# Designing an antibody Fv against a DUF4258 domain-containing protein

Target, a DUF4258 domain-containing protein from the Terrabacteria group: MTREEVEMVLMNPQQVMVEDDVLVAQSKRGEGLLRVIFVEIGNTKRILTLYWTNQVNRYWQEETNER

Starting Fv, numbered sequentially along each chain (H: heavy, L: light; target residues take no prefix): VH: QVQLVQSGAEVKKPGSSVKVSCKASGGTSNDYIISWVRQAPGQGLEWMGWIFLPVGTPNYAQKFQGRVIITADESSNTAYMELNSLKSEDTAVYYCAKRDLGSSSSGRSSSAKLYGIWGQGTMVTVSS VL: DIVLTQTPLSLPVSLGDQASISCRSSQSLLNSRGNNLLHWYLQKPGQSPKLLIYKASNRASGVPDRFSGSGSGTDFTLKISRVEAEDLGVYFCSQTYNGPKLTFGAGTKLELK

Here is the predicted structure of the unmutated complex.
Amino acid sequence: MTREEVEMVLMNPQQVMVEDDVLVAQSKRGEGLLRVIFVEIGNTKRILTLYWTNQVNRYWQEETNER
Amino acid sequence: QVQLVQSGAEVKKPGSSVKVSCKASGGTSNDYIISWVRQAPGQGLEWMGWIFLPVGTPNYAQKFQGRVIITADESSNTAYMELNSLKSEDTAVYYCAKRDLGSSSSGRSSSAKLYGIWGQGTMVTVSS
Amino acid sequence: DIVLTQTPLSLPVSLGDQASISCRSSQSLLNSRGNNLLHWYLQKPGQSPKLLIYKASNRASGVPDRFSGSGSGTDFTLKISRVEAEDLGVYFCSQTYNGPKLTFGAGTKLELK
Repeated sequence: MTREEVEMVLMNPQQVMVEDDVLVAQSKRGEGLLRVIFVEIGNTKRILTLYWTNQVNRYWQEETNER
Repeated sequence: QVQLVQSGAEVKKPGSSVKVSCKASGGTSNDYIISWVRQAPGQGLEWMGWIFLPVGTPNYAQKFQGRVIITADESSNTAYMELNSLKSEDTAVYYCAKRDLGSSSSGRSSSAKLYGIWGQGTMVTVSS
Repeated sequence: DIVLTQTPLSLPVSLGDQASISCRSSQSLLNSRGNNLLHWYLQKPGQSPKLLIYKASNRASGVPDRFSGSGSGTDFTLKISRVEAEDLGVYFCSQTYNGPKLTFGAGTKLELK
């Protein structure tokens, strides 16, 4: 995955999951999801880690998906 | 139910290293964070670092930078903490604790997601 | 770095007493999403810490309703309405404000008079 793809997911995610002490920006990518785990510190986003997963059904919010 | 099972107690000499394991069992997911926390006898809890299992890139407390190595084996759902150049002040019980990361869209927040599951602890004694 | 200061460090009680433990943070733990990222643990002798309260006021699964948490920002309180023998041990506040880093206060020992 490229730096530009990661930045696109972080700045224009298809979904943002709020997980208490972290946030997860996620977008569909190929047959899976690109997930960027981050925190908000002031007005900035600090990336903690990122990964791709094929486990779409596990993480994707169907009620927020566009058809 | 998810359990964290740690490796057994160890007695070590100064200058040596110890590697403690923490295996998650009973779960269906490996998308979680393991934090390592230690507690010297009669003392408080001290965070050492965390690792996200799918990625395997650790983050360390500054105090332990350069002495601690945290790793993960995603295929076995096991995290490891290795502490090098042991000193007597490293005598402590070492715990792992699990933080789930978005494993279900139906749950907003739960105690299991915010370090609600801890290993049993591993006593490491460093003595001459 | 965020410092958590607990008071008192030792709290002698009789069974049936109300108990109150304070945790003060060196900076606000209220994040931009409205969560107070302050948590409470009980550690009994020889045991792992057990989560009691998460995000300031939410009881963890299986925690009796005699435990309650309150506060926001920098000042937080854990209360036990009627202390039972199983509640004795050391109480820690902890925080996760800057991500999954899990740091702790020094602890408050709840013990019989």

All structures and binding effects described here are predicted, not measured.

## The target's strands and acidic loop

What happens with proline in place of H:Val55 and serine in place of L:Asn31? The valine only grazes Thr49, Leu50 and Tyr51, and the asparagine brushes Asp20.

Result: Predicted affinity rises, and this design becomes the parent, the best so far and the base for further mutations. H:Pro55 packs against Thr49 and Tyr51, while L:Ser31 has no steady contact. The ring may fit this strand more snugly, though neither mutation is tested alone.

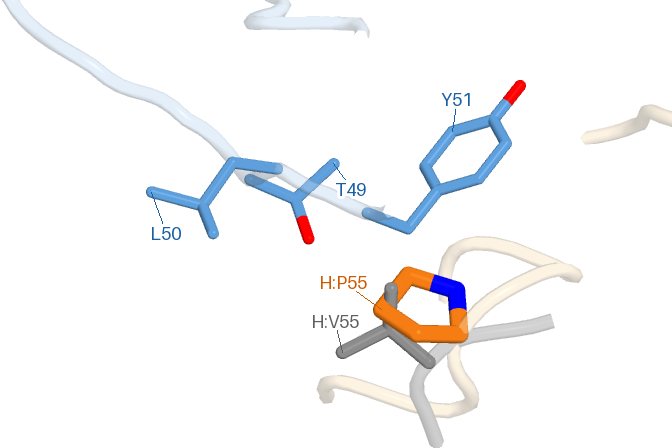
Proline in place of H:Val55 near Thr49, Leu50 and Tyr51, with the old side chain gray, the new one orange and target residues blue. Each close-up shows one of several predicted models, with close polar atoms joined by dashes; the text goes by what most predictions agree on, which may be fewer bonds.

How does tyrosine in place of H:Gly102 fare alongside phenylalanine in place of L:Pro100? In these CDR3 loops, the glycine skims Glu19, and the proline lightly touches Asp21, Val22 and Leu48.

Result: The design outperforms its parent in silico, and both mutations stay. H:Tyr102 packs on Glu19, and L:Phe100 on Val22, Ile37 and Leu48. The larger rings probably cover surface that the small residues left exposed.

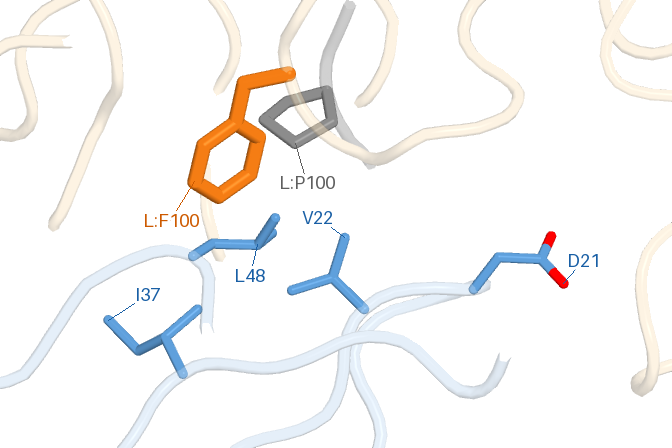
Phenylalanine in place of L:Pro100, with Asp21, Val22, Ile37 and Leu48.

What follows from glycine in place of H:Ser104 and glutamate in place of L:Ser31? The first serine has no steady contact; the second now hydrogen-bonds to Asp21.

Result: Predicted affinity falls, so the parent stands. Neither new residue holds a contact. Trading a hydrogen bond for a negative charge near an acidic loop is a plausible cause, though the glycine may contribute.

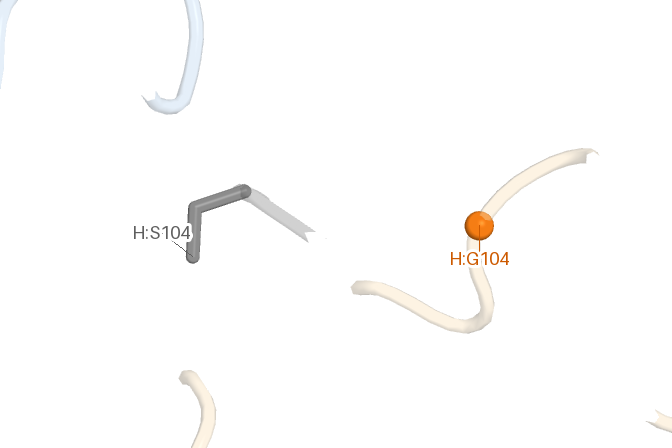
Glycine in place of H:Ser104, the old binder overlaid on the new pose, with no target residue near enough to draw.

What about serine in place of H:Gly56 and leucine in place of L:Asn98? The glycine makes no lasting contact, while the asparagine hydrogen-bonds to Arg46.

Result: Predicted affinity is essentially unchanged, and the parent is kept. H:Ser56 hydrogen-bonds to Thr49, and L:Leu98 gives up Arg46 to rest against Ile41. Gains and losses may cancel.

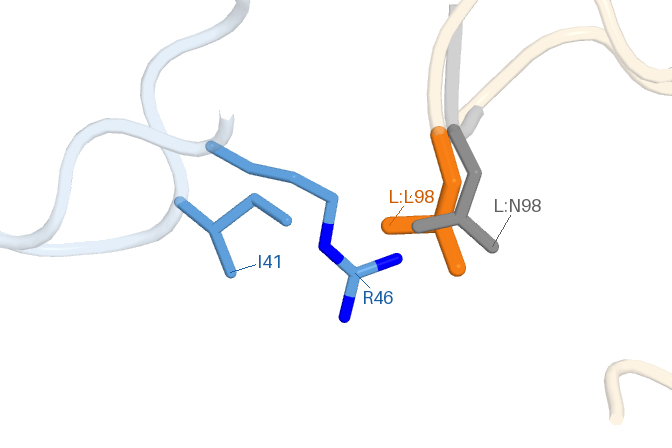
Leucine in place of L:Asn98, with Ile41 and Arg46.

What does lysine in place of L:Arg33 do? This CDR-L1 arginine packs on Asp21 and hydrogen-bonds to the backbone of Asp20.

Result: The design underperforms in silico and is dropped. Lysine still packs on Asp21 but loses the backbone bond, and the bonds from L:Ser32 to Glu40's backbone and L:Asn98 to Arg46 also disappear. With charge preserved, arginine's broad hydrogen-bonding group seems to be what matters.

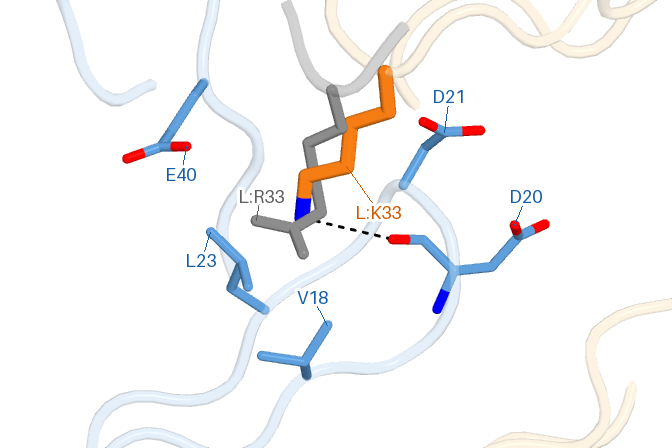
Lysine in place of L:Arg33, with Val18, Asp20, Asp21, Leu23 and Glu40.

## The heavy chain, from the target's helix to its acidic loop

What is the effect of tryptophan in place of H:Asp31 and threonine in place of H:Gly56? The aspartate forms salt bridges with Arg35 and Arg58, and both packs against and hydrogen-bonds to Tyr59. The glycine has no steady partner.

Result: Predicted affinity falls sharply, and the parent remains. No reliable binding pose emerges. A bulky, neutral ring cannot replace those salt bridges, which may explain the loss, although threonine could share responsibility.

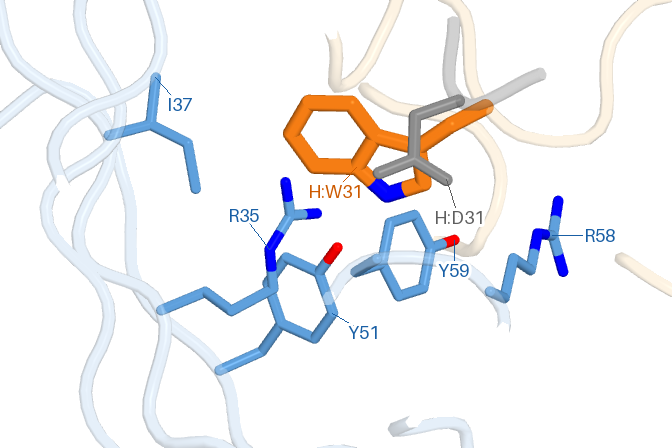
Tryptophan in place of H:Asp31, with Arg35, Ile37, Tyr51, Arg58 and Tyr59.

How does the design respond to serine in place of H:Arg99 and lysine in place of H:Ser104? The arginine just reaches Val22, and the original serine holds no contact.

Result: It underperforms in silico and is set aside. Neither replacement engages the target, and H:Thr57 even gains a backbone hydrogen bond to Thr49, so the contacts leave the decline unexplained.

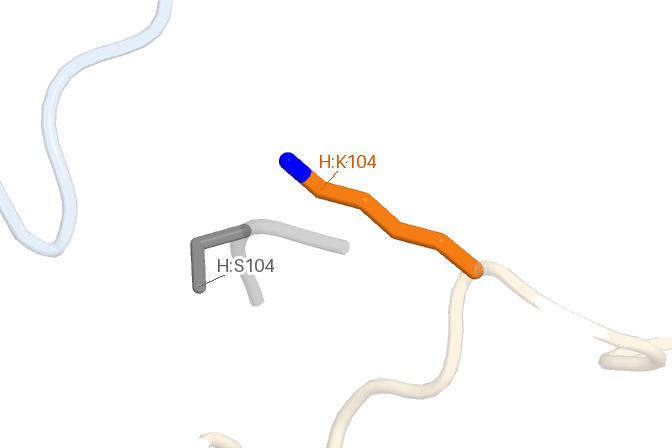
Lysine in place of H:Ser104, the old binder overlaid on the new pose, with no target residue within drawing range.

What comes of threonine in place of H:Pro58, lysine in place of H:Arg99 and tyrosine in place of H:Leu114? Only the arginine touches the target, faintly, at Val22.

Result: Predicted affinity rises, and all three pass into the new parent. H:Tyr114 hydrogen-bonds to Asp20, H:Lys99 still only grazes Val22, and H:Thr58 makes no steady contact. A hydroxyl donor suits the acidic loop, but contacts also shift around Leu48 and Thr49, so credit cannot be assigned.

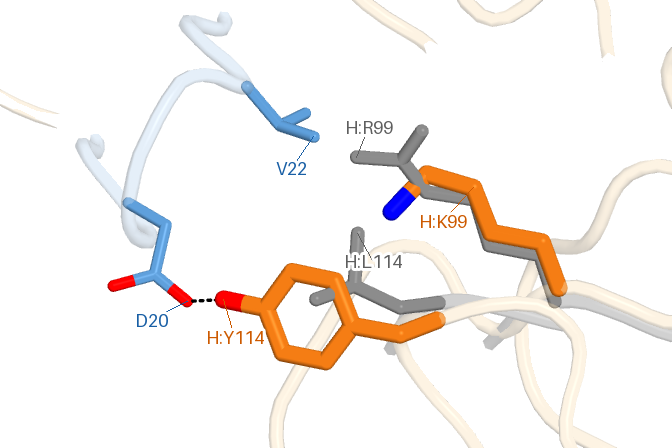
Tyrosine in place of H:Leu114 and lysine in place of H:Arg99, with Asp20 and Val22.

What happens with tyrosine in place of H:Ser29 and arginine in place of H:Phe52? The serine has no steady contact here, while the CDR-H2 phenylalanine packs on Leu48 and Thr49.

Result: The design underperforms badly in silico and is discarded. Its pose cannot be modelled with confidence. Burying a charge against Leu48 is probably costly, though the tyrosine's role is unknown.

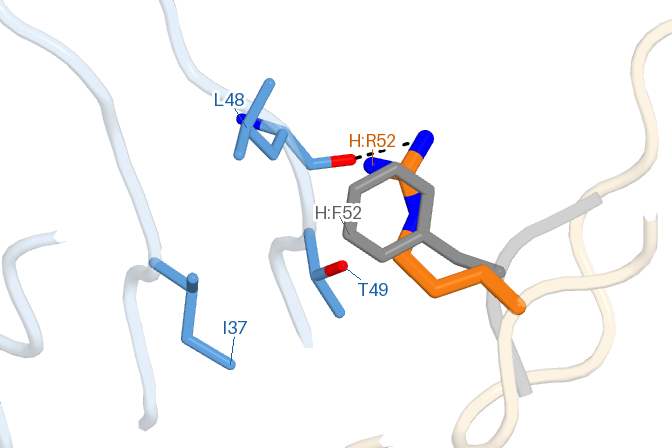
Arginine in place of H:Phe52, with Ile37, Leu48 and Thr49.

How about glutamate in place of H:Asp31 and glycine in place of H:Tyr102? The aspartate now pairs with Arg35, hydrogen-bonds to Tyr51 and Tyr59, and packs on Tyr59. The tyrosine lies against Glu19 and Val24 and hydrogen-bonds to Arg35.

Result: Predicted affinity falls steeply, leaving the parent unchanged. Glutamate keeps those contacts except the hydrogen bond to Tyr59, whereas glycine merely brushes Glu19. Nearby, H:Ser103 loses its bond to Glu19 and H:Lys113 its salt bridge with Asp20. Removing the ring looks the likelier cause, but the mutations are not separated.

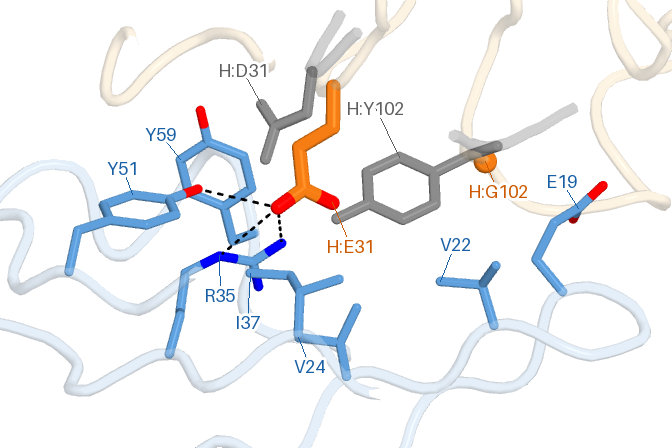
Glutamate in place of H:Asp31 and glycine in place of H:Tyr102, with Glu19, Val22, Val24, Arg35, Ile37, Tyr51 and Tyr59.

## CDR-H2 and the strand carrying Leu48 to Tyr51

What does leucine in place of H:Pro54 bring? The proline packs against Tyr51.

Result: This design outperforms the parent in silico and replaces it. Leucine also packs on Tyr51, while H:Phe52 gains Ile37, and H:Asp31 leaves Arg35 and Tyr51 for a salt bridge with Arg58. A more flexible hydrophobic residue may let the loop settle better, though the contacts offer no simple explanation.

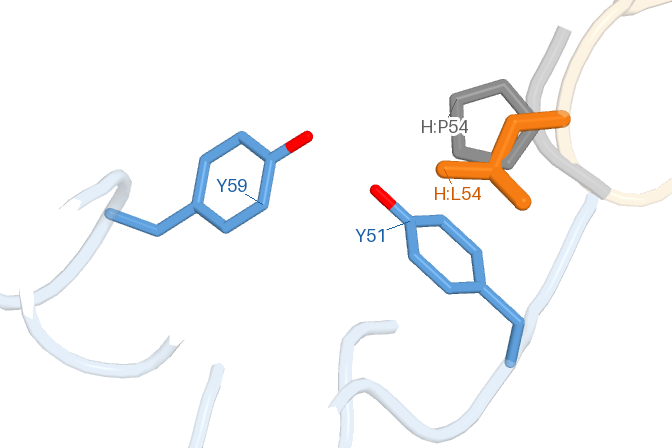
Leucine in place of H:Pro54, with Tyr51 and Tyr59.

And tyrosine in place of H:Phe52? The phenylalanine now sits against Ile37, Leu48 and Thr49.

Result: Predicted affinity falls sharply, so phenylalanine stays. Tyrosine keeps Ile37 and Thr49 but exchanges Leu48 for Tyr51, and the salt bridge from H:Asp31 to Arg58 is lost. One added hydroxyl is the only change, suggesting a tight, nonpolar site.

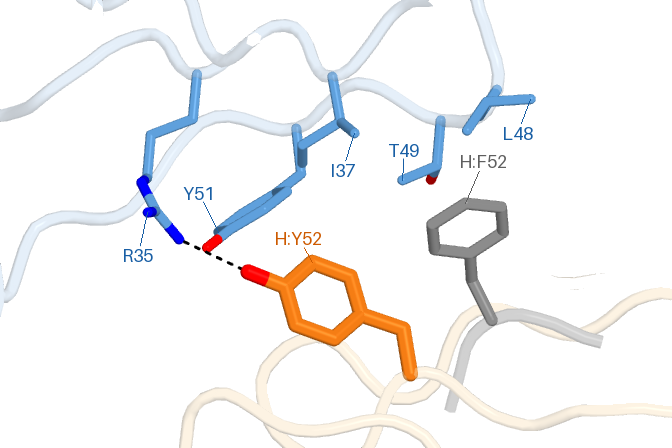
Tyrosine in place of H:Phe52, with Arg35, Ile37, Leu48, Thr49 and Tyr51.

## Both chains around the acidic loop and neighboring strands

What follows from lysine in place of both L:Ser31 and L:Phe100? The serine hydrogen-bonds to Asp21, and the phenylalanine packs on Asp21, Val22, Val39 and Leu48.

Result: The design underperforms by a wide margin in silico and is not kept. No dependable pose is found. Despite the nearby acids, lysine is probably a poor substitute for a ring covering hydrophobic residues, and it may crowd the serine's site.

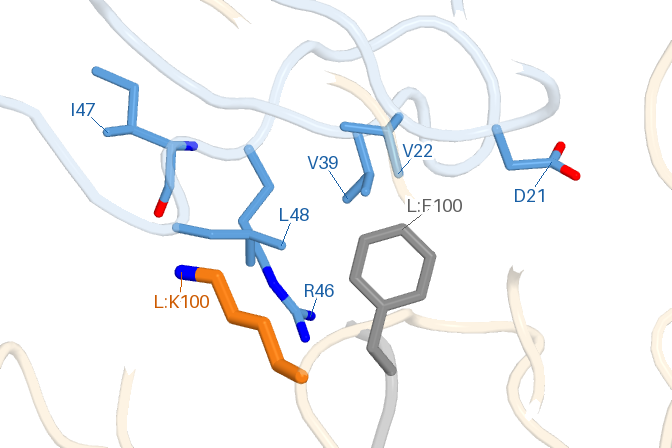
Lysine in place of L:Phe100, overlaid on the earlier design's pose, with Asp21, Val22, Val39, Arg46, Ile47 and Leu48.

How do serine in place of H:Phe52, glutamate in place of L:Arg33 and aspartate in place of L:Asn35 fare together? The phenylalanine covers Ile37, Leu48 and Thr49. The arginine packs on Val18 and Asp21 and bonds to Asp20's backbone, while the asparagine hydrogen-bonds to Asp21.

Result: Predicted affinity falls heavily, and the parent stands. The model yields no trustworthy pose. Both lost hydrophobic packing and repulsion from the acidic loop could be responsible.

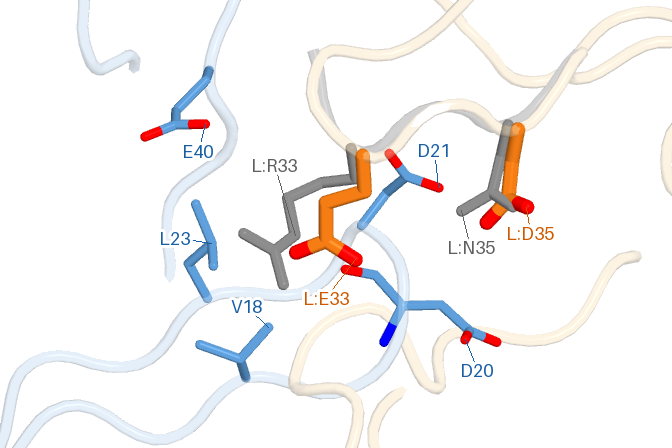
Glutamate in place of L:Arg33 and aspartate in place of L:Asn35, overlaid on the earlier design's pose, with Val18, Asp20, Asp21, Leu23 and Glu40.

What about tyrosine in place of H:Asn30, tryptophan in place of H:Tyr102 and alanine in place of H:Tyr114? The old residues hydrogen-bond to Arg58, Arg35 and Asp20 respectively, and H:Tyr102 also packs on Glu19 and Val24.

Result: The design underperforms in silico and goes no further. H:Tyr30 packs on Arg58, H:Trp102 spreads across Met17, Val18, Glu19, Val22 and Val24, and H:Ala114 has no steady contact. The wider packing apparently fails to repay the lost hydrogen bonds.

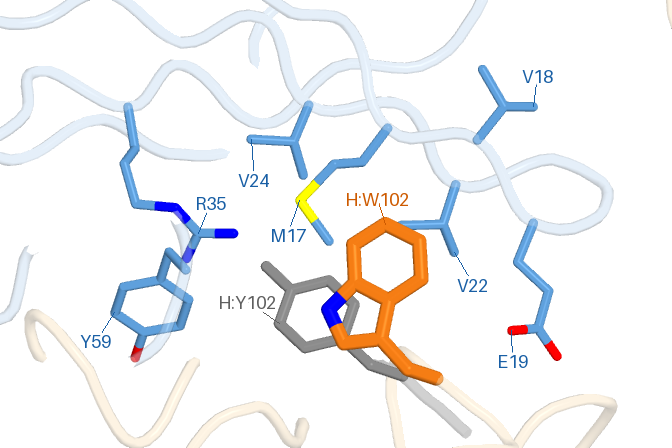
Tryptophan in place of H:Tyr102, with Met17, Val18, Glu19, Val22, Val24, Arg35 and Tyr59.

What happens with alanine in place of L:Ser31, glutamine in place of L:Leu37 and tyrosine in place of L:Phe100? The serine hydrogen-bonds to Asp21, the leucine packs on it, and the phenylalanine spans Asp21, Val22, Val39 and Leu48.

Result: Predicted affinity falls far below that of the parent, which is retained. The pose shifts: alanine packs on Asp21, glutamine on Asp20, and tyrosine hydrogen-bonds to Glu19, keeping Val22 and Leu48 but losing Asp21 and Val39. Together they may disrupt the fit around Asp21.

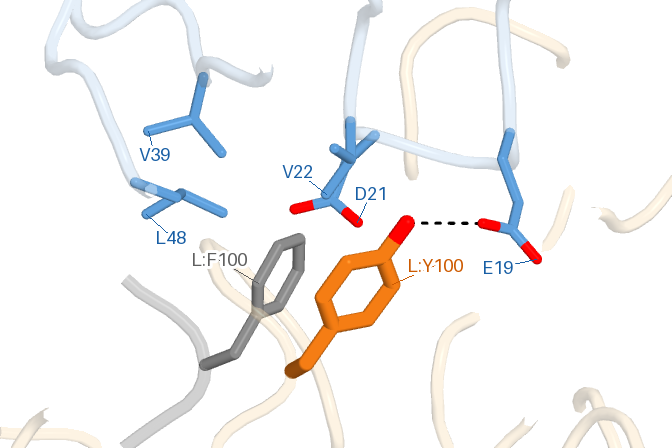
Tyrosine in place of L:Phe100, with Glu19, Asp21, Val22, Val39 and Leu48.

What is the effect of aspartate in place of H:Phe52 and tyrosine in place of H:Thr57? Both old residues pack on Thr49; the threonine also hydrogen-bonds to it, and the phenylalanine reaches Ile37 and Leu48.

Result: In silico the design underperforms severely and is dropped. The binder moves, with H:Asp52 bonding to Thr49 and H:Tyr57 packing on Thr49 and Leu50. Position 52 no longer covers Ile37 or Leu48, and H:Pro55 loses its packing, again suggesting a need for a nonpolar ring.

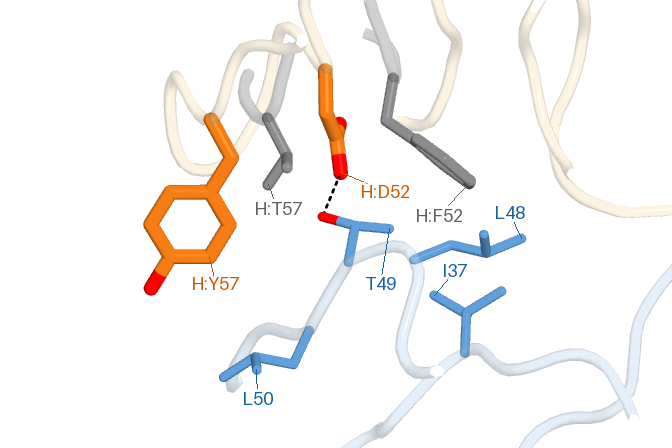
Aspartate in place of H:Phe52 and tyrosine in place of H:Thr57, with Ile37, Leu48, Thr49 and Leu50.

How does arginine in place of H:Tyr102 combine with isoleucine in place of L:Ser32? The tyrosine packs on Glu19 and Val24 and hydrogen-bonds to Arg35; the serine hydrogen-bonds to Glu40.

Result: Predicted affinity holds about level, so the parent stays. H:Arg102 packs on Tyr59 and bonds to Arg58's backbone, though close to its positive charge. L:Ile32 packs on Glu40 and Gly42, and L:Arg33 gains a salt bridge with Glu40. The new contacts may offset those lost.

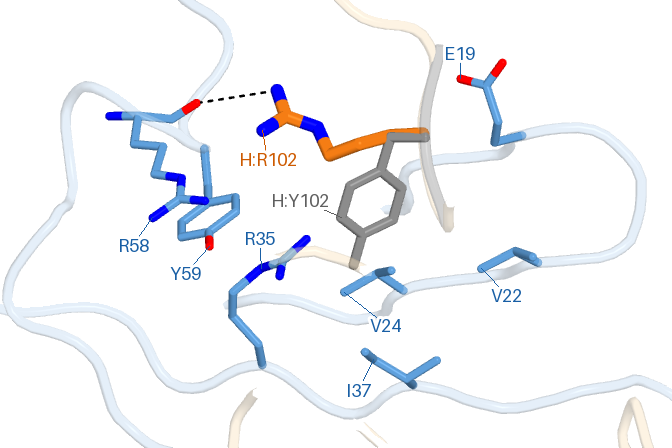
Arginine in place of H:Tyr102, with Glu19, Val22, Val24, Arg35, Ile37, Arg58 and Tyr59.

## The interface as a whole

The best design is the one that introduces H:Leu54. It also carries H:Pro55, H:Thr58, H:Lys99, H:Tyr102, H:Tyr114, L:Ser31 and L:Phe100, and it far outperforms the starting Fv in silico, with a confidently predicted interface.

Its sequence: VH: QVQLVQSGAEVKKPGSSVKVSCKASGGTSNDYIISWVRQAPGQGLEWMGWIFLLPGTTNYAQKFQGRVIITADESSNTAYMELNSLKSEDTAVYYCAKKDLYSSSSGRSSSAKYYGIWGQGTMVTVSS VL: DIVLTQTPLSLPVSLGDQASISCRSSQSLLSSRGNNLLHWYLQKPGQSPKLLIYKASNRASGVPDRFSGSGSGTDFTLKISRVEAEDLGVYFCSQTYNGFKLTFGAGTKLELK

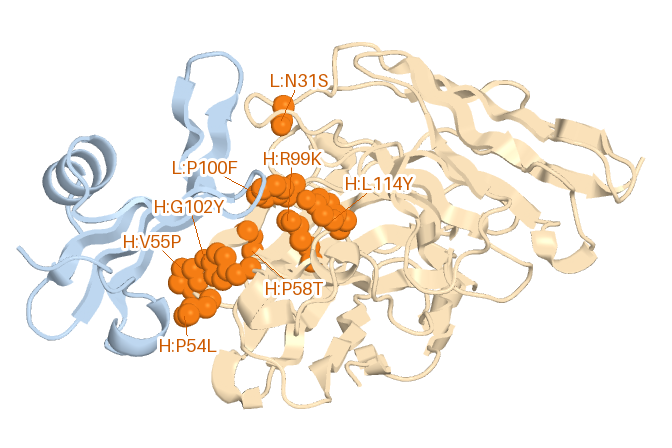
The whole final complex, target pale blue and binder pale orange, with side chains that differ from the start as orange spheres.

On the target's strands, the predictions favor nonpolar cover: H:Phe52 over Ile37 and Leu48, L:Phe100 over Val22, Val39 and Leu48, and H:Leu54 and H:Pro55 against Tyr51. Position H:102 appears to want a long side chain, with tyrosine retained and arginine tolerated alongside L:Ile32.

Around Glu19, Asp20 and Asp21, they favor hydrogen-bond donors and positive charges: H:Ser103, H:Lys113, H:Tyr114, L:Ser31, L:Arg33, L:Asn35 and L:Lys55. At the helix, H:Asn30 and the acidic H:Asp31 suit Arg58, with the aspartate also engaging Tyr59.

The clearest things to avoid, each tested alone, are tyrosine at H:52 and lysine at L:33. Combined mutations also argue against charged or polar replacements for either phenylalanine, acids facing the acidic loop, tryptophan at H:31 and glycine at H:102.